# Refining a Minibinder Against a DUF1810 Protein

The target is a bacterial DUF1810 domain-containing protein. Its binding site spans loops and helices, combining exposed backbone, hydrophobic patches and several arginines.

Target sequence: MSTDRFLTAQAKPHAGYATALRELRAGEKVSHWIWYIFPQLAGMGRSDVAIRFALDDADEAREYLAEPTLRARLTEAVATVHTQMQPPRSIPLRTLMGGGIDAMKLVSSLTLFEYVSRGNPDCSTLLAHAEAVLAVATVQGYPRCAFTLAALARG

Starting minibinder, 90 residues: SEKEEELLEMQATAQTLFQLIAEAIYEYESEDGDPEEYKRLVKEIIKVAKENPELVKAFFEFLEEIDEDDEDLGDLGVLNPKFMRYLRRR

Structure prediction before any mutation:
């Protein structure tokens, strides 16, 4: 599957990238955009939308990050999540993401992108933000995704 | 270690089940939910549960230890990390 599906979904005037960023900056996700803003590895979610936006493996996640628009947007979104979790706002991840399920999905996505960002100089800012969010998320009871770690260990 | 790999795989399967349940609830309760997608997801849940009887048993043991008055139990995304910690401590 090509990265065009993400760019198309993110371009929509409702629940697109601009909506996602606005909601994160306001302090709480409301709309249903998690799958194409914070993509996850295939095989955990099995709904139609989860399958459509799933990344098949680490190589597809690398292809996602090779697209400059997608890389820049993910970097900005993760930085925004981190900022909202820090003083003075100090918003718990569960609250920011509109519930624990989407908090887990965010952590699953960042577990994957942290892994594939290592050793890629174009991704150094994204990696730093992902590590910072994952550290705070872990303290809040959302450790790195076991499903993603298991899949990446298999290669 | 081999023991740590087995724990990670059990935790991964548990995460899959929690995700499937969350997806099924969405299809059942949402305005734009699809009843056929709900049925398919329920079949997936049953299949994974039948394939992993040790995980199902562990989940019911976990439920015996939960404080039923915990105000956060209504959020499936809070229950999942608690179960992951339980699996590690078993």

All structures and effects on binding described here are computed, and none has been tested experimentally.

Initially, the binder's first helix runs from the patch around target Phe147 to the loop carrying target Arg46, which the second helix also meets. The binder's fourth helix and the loop before it cover target Arg94, Ile101, Met104 and Tyr142. Each design makes a few swaps in the incumbent, the best design so far.

## Q15R+E23D+E37L

This design's predicted affinity is far lower than the starting binder's. In the incumbent, Gln15 hydrogen-bonds to the backbone of target Ala146 and Phe147, Glu23 to that of Arg46 and Ser47, and Glu37 to that of Asp48. Arginine may be too bulky and aspartate too short, while leucine's side chain cannot hydrogen-bond. No reliable pose emerges to check these ideas.

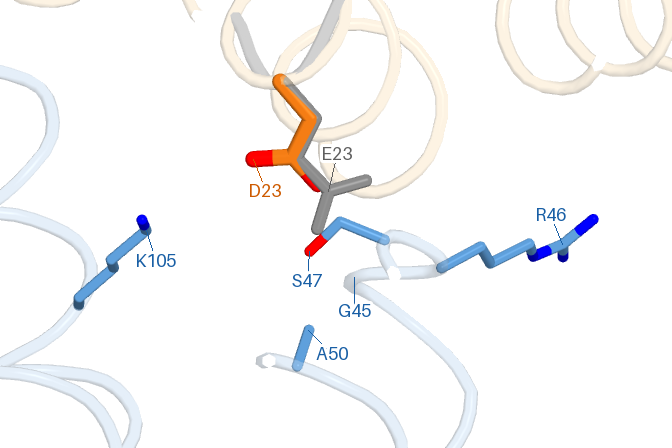
E23D overlaid on the incumbent's pose, with the old side chain gray, the new one orange, and target residues including Gly45, Arg46 and Ser47 blue. The close-ups each come from a single predicted structure, whose polar contacts are dashed; the text follows the consensus of the predictions, so the two can differ.

## E44K+L76N+N80Q

The computed effect on binding is strongly unfavorable. Binder Glu44, in helix 2, forms a salt bridge with target Arg46, which lysine would probably repel. In helix 4, polar asparagine replaces the binder's Leu76 against target Ile101, and Asn80 is lengthened beside target Met104. The new contacts are uncertain.

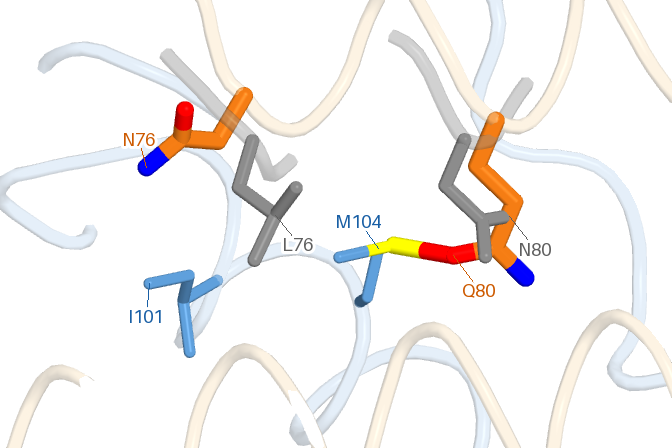
L76N+N80Q beside target Ile101 and Met104.

## A12I+Q19Y

With these helix 1 swaps, modelled affinity stays about where it was, and the incumbent remains. Binder Ile12 touches target Phe147, as alanine did. Binder Tyr19 keeps target Met44 and exchanges Gly45 for Met104 and Lys105. Other contacts appear, including binder Tyr26 with target His32, but binder Leu8 leaves its patch, so gains and losses may cancel.

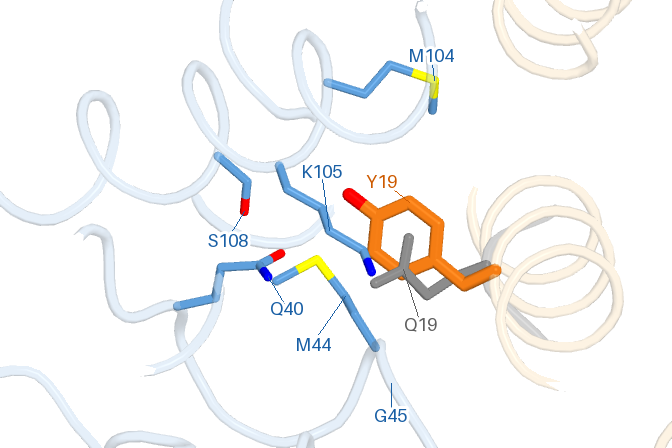
Q19Y among target residues including Met44, Met104 and Lys105.

## Q11K+T16F+L41F

Following these swaps, predicted binding is greatly reduced. The incumbent's Gln11 and Thr16 only graze the target, while its Leu41 rests against target Arg46. Two phenylalanines near that arginine might crowd its loop, though the variant cannot be placed with confidence.

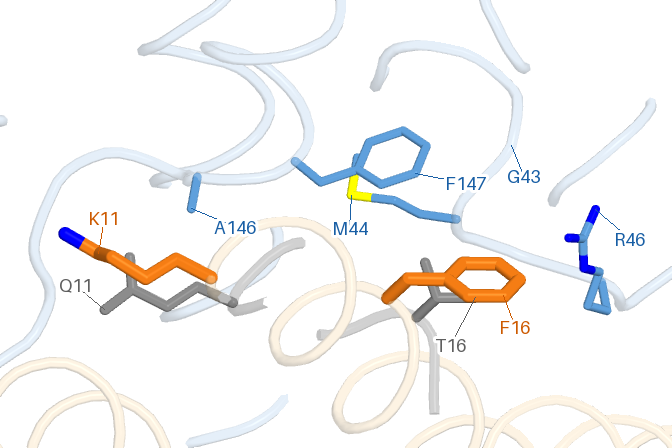
Q11K+T16F near target Met44, Arg46, Ala146 and Phe147.

## M10K+N80L+Y86F

This design is expected to bind about as avidly as the incumbent, and its swaps are not kept. Binder Leu80 lies against target Met104 just as asparagine did, suggesting that extra hydrophobicity adds little there. Binder positions 10 and 86 make no lasting target contact before or after. Binder Gln15 trades its hydrogen bond to target Phe147 for one to Ser108.

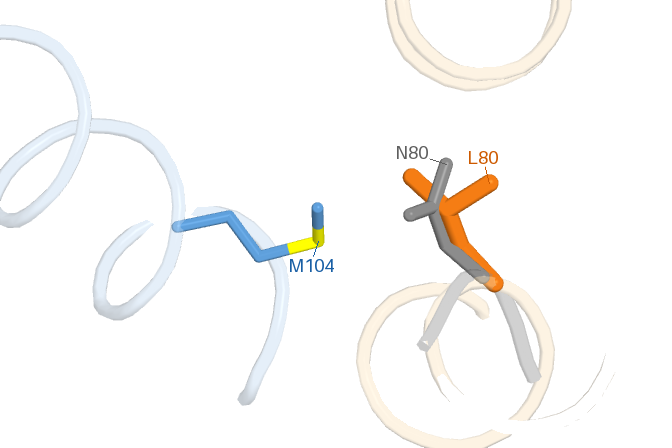
N80L next to target Met104.

## E9M+E23Q+P81K

In silico, these swaps should lower affinity sharply. Methionine cannot keep binder Glu9's salt bridge with target Arg154, glutamine removes binder Glu23's charge beside target Arg46, and lysine replaces the proline lying on target Tyr142. Without a dependable pose, any of them could be responsible.

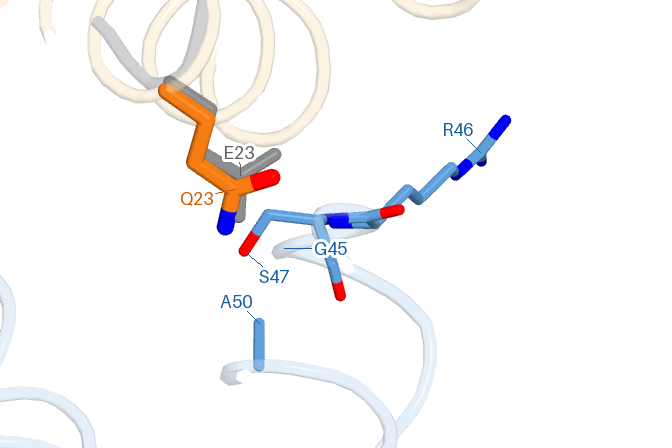
E23Q overlaid on the incumbent's pose, beside target Gly45, Arg46, Ser47 and Ala50.

## E9F+T16I+D72E

Predicted affinity is lower than the incumbent's. Phenylalanine at binder position 9 gives up the salt bridge to target Arg154. Binder Glu72 keeps aspartate's charge, but its extra length may suit target Arg94 less well. The modelled placement is too uncertain to show what binder Ile16 does near target Met44 and Phe147.

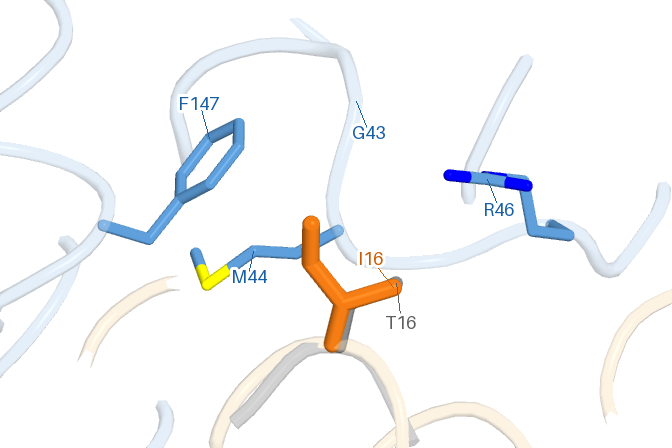
T16I with target Gly43, Met44, Arg46 and Phe147.

## E9Y+D75R+N80V

The modelled effect on binding is very unfavorable. The binder's loop residue Asp75 pairs with target Arg94 and hydrogen-bonds to the backbone of Gly100, so arginine here would bring like charges together. The design also loses the acid facing target Arg154 and alters the residue on Met104. Repulsion is plausible, but no trustworthy pose confirms it.

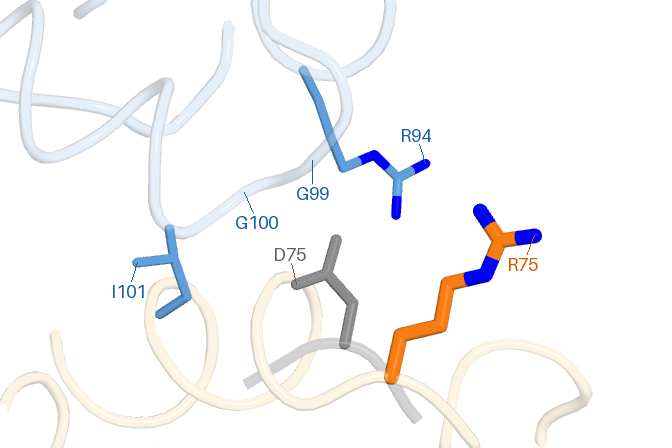
D75R beside target Arg94, Gly99, Gly100 and Ile101.

## E23Q+R40I

With this pair, computed affinity falls steeply. Binder Glu23 and Arg40 both hydrogen-bond to the backbone of target Arg46, from helices 1 and 2 respectively. Glutamine is a weaker acceptor than glutamate, and isoleucine has no polar side chain. The hold on this loop probably suffers, although the new arrangement is unresolved.

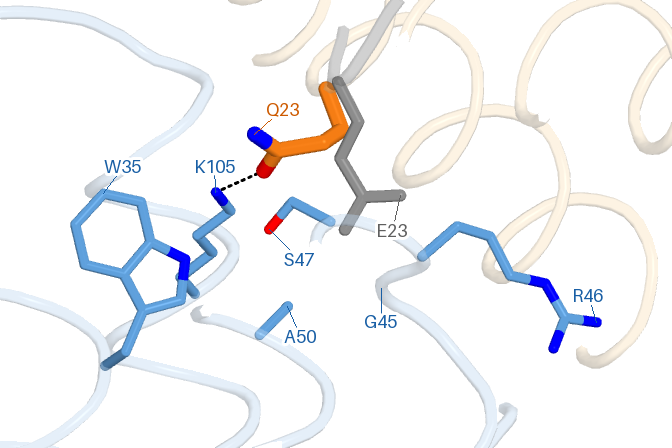
E23Q amid target residues including Gly45, Arg46 and Ser47.

## E23H+E44W+R85V

After these swaps, predicted binding is much weaker. Rings replace both binder acids around target Arg46, presumably sacrificing charge pairing and hydrogen-bond geometry. Binder Arg85 only brushes target Gly141, making it a less obvious cause. No convincing complex is obtained.

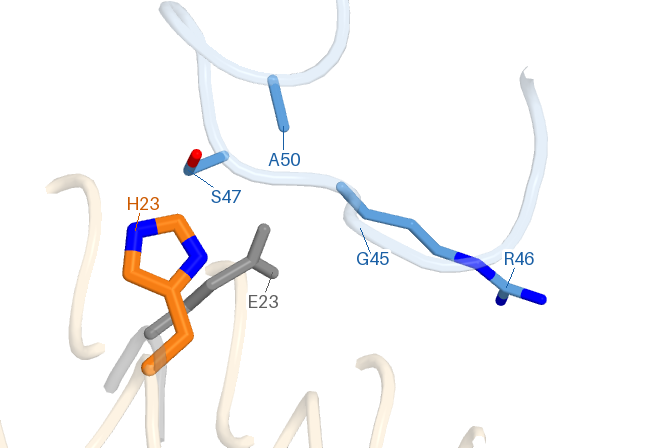
E23H overlaid on the incumbent's pose, near target Gly45, Arg46, Ser47 and Ala50.

## L8E+E9L+E44Y

This binder is expected to bind far less avidly than the incumbent. Its Leu8 normally sits on target Ala146, Leu149 and Ala150, a nonpolar patch where burying glutamate should be costly. The other swaps remove the acids paired with target Arg154 and Arg46. Where the new side chains settle is unclear.

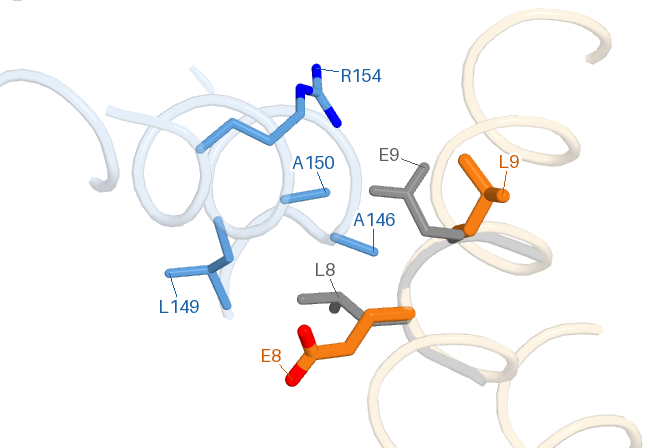
L8E+E9L overlaid on the incumbent's pose, facing target Ala146, Leu149, Ala150 and Arg154.

## Y28L+E37A+P81M

In silico, this combination should raise affinity greatly, and it becomes the incumbent. In helix 4, binder Met81 reaches target Gly141 as well as Tyr142, whereas proline met only the tyrosine. A longer, flexible side chain may cover this loop better.

Binder Ala37 loses glutamate's backbone hydrogen bond to target Asp48, but also removes a negative charge from beside that acid. Binder position 28 has no steady contact either way. Elsewhere, binder Gln15 gains contact with target Met104, and binder Gln19 with target Lys105. No single swap can be credited.

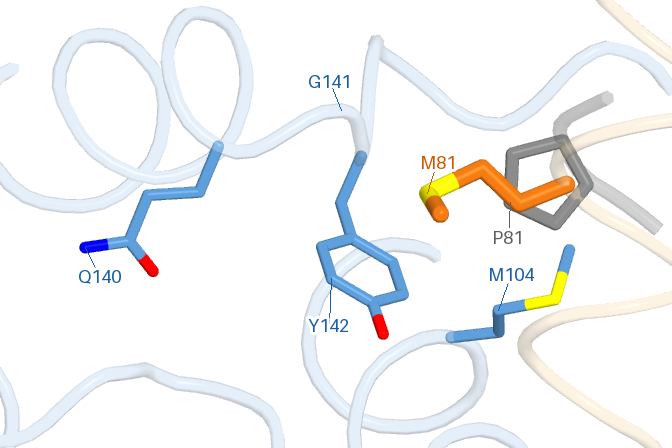
P81M with target Met104, Gln140, Gly141 and Tyr142.

## L8F+Q11F+R40H

Compared with the new incumbent's, predicted affinity is far lower. Phenylalanines at binder positions 8 and 11 may be too large for the surface around target Ala146. The incumbent's Arg40 both bonds to the backbone of target Arg46 and forms a salt bridge with Asp48, which a shorter, mostly neutral histidine is unlikely to match. The variant's own contacts remain undetermined.

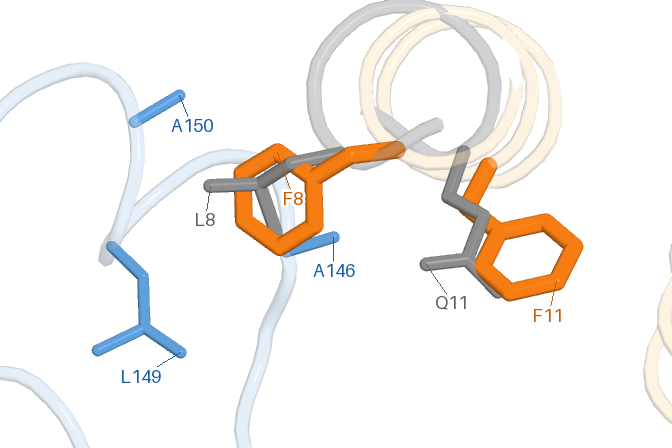
L8F+Q11F beside target Ala146, Leu149 and Ala150.

## Q15L+Q19N+E44N

The computed effect on binding is heavily unfavorable. Leucine cannot reproduce binder Gln15's hydrogen bonds to the backbone of target Ala146 and Phe147. Binder Asn19 has less reach toward target Met44 and Lys105, and Asn44 has no charge to offer target Arg46. All are possible causes, since no pose is well supported.

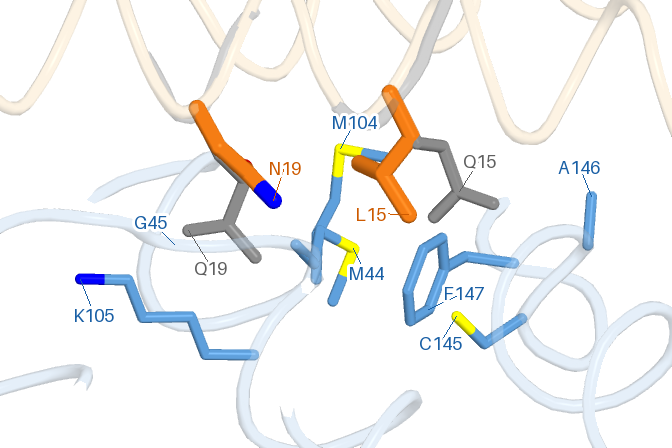
Q15L+Q19N overlaid on the incumbent's pose, near target Met44, Lys105, Ala146 and Phe147.

## T16I+Q19M+A37E

With these swaps, modelled affinity rises, and all are carried forward. Binder Ile16 nestles against target Met44 and Phe147, which threonine only skimmed. Binder Met19 keeps glutamine's contacts with target Met44 and Lys105 using a less polar side chain. Binder Glu37 returns, restoring both its hydrogen bond and its like-charge proximity to target Asp48, while binder Leu41 and Glu44 lose packing against target Arg46.

Better hydrophobic coverage may explain the gain. T16I also appeared in an earlier losing design, so the accompanying swaps or the changed background evidently matter.

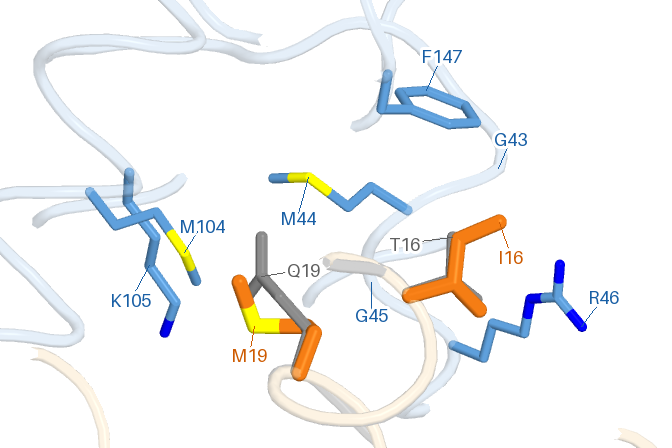
T16I+Q19M among target residues including Met44, Lys105 and Phe147.

## I45T+A58L

Following this pair, predicted binding is enhanced, and the design becomes the incumbent. Binder positions 45 and 58, in helices 2 and 3, have no persistent target contact before or after. The contacts do not explain the gain, though an effect on the binder's own helix packing is conceivable.

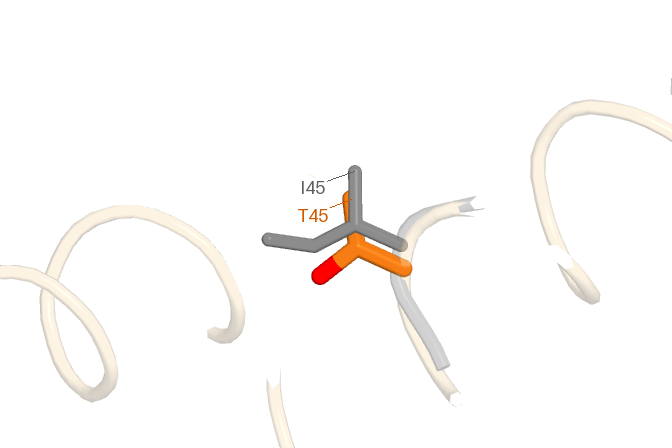
I45T, with no target residue close enough to be drawn.

## The resulting binder

The best design overall carries T16I+Q19M+Y28L+I45T+A58L+P81M. It is predicted to bind far better than the start, through a confidently modelled interface.

Final sequence: SEKEEELLEMQATAQILFMLIAEAIYELESEDGDPEEYKRLVKETIKVAKENPELVKLFFEFLEEIDEDDEDLGDLGVLNMKFMRYLRRR

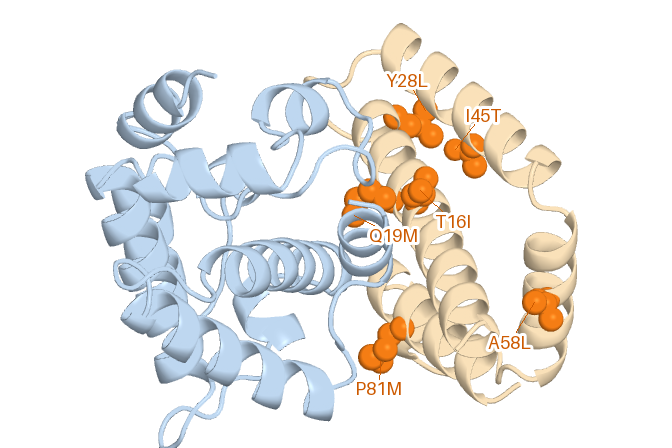
The whole final complex, with the target pale blue, the binder pale orange, and side chains that differ from the start as orange spheres.

## What this target wants from a binder

The predictions favor acids facing the target's arginines: binder Glu9 at Arg154, Glu23 and Glu44 at Arg46, and Asp72 and Asp75 at Arg94. They also favor keeping binder Gln15, Glu23 and Arg40, which hydrogen-bond to exposed target backbone. Binder position 37 accepts glutamate or alanine.

Medium-sized nonpolar side chains appear to suit the remaining surface: binder Leu8 on target Leu149, Ile16 on Phe147, Met19 on Met44, Leu76 on Ile101, and Met81 on Tyr142. Binder position 19 also tolerates tyrosine.

The predictions argue against neutralizing or reversing the arginine-facing acids, shortening Glu23, or placing phenylalanine at binder positions 8, 11, 16 or 41. Because every design combines swaps, each of these preferences remains an inference.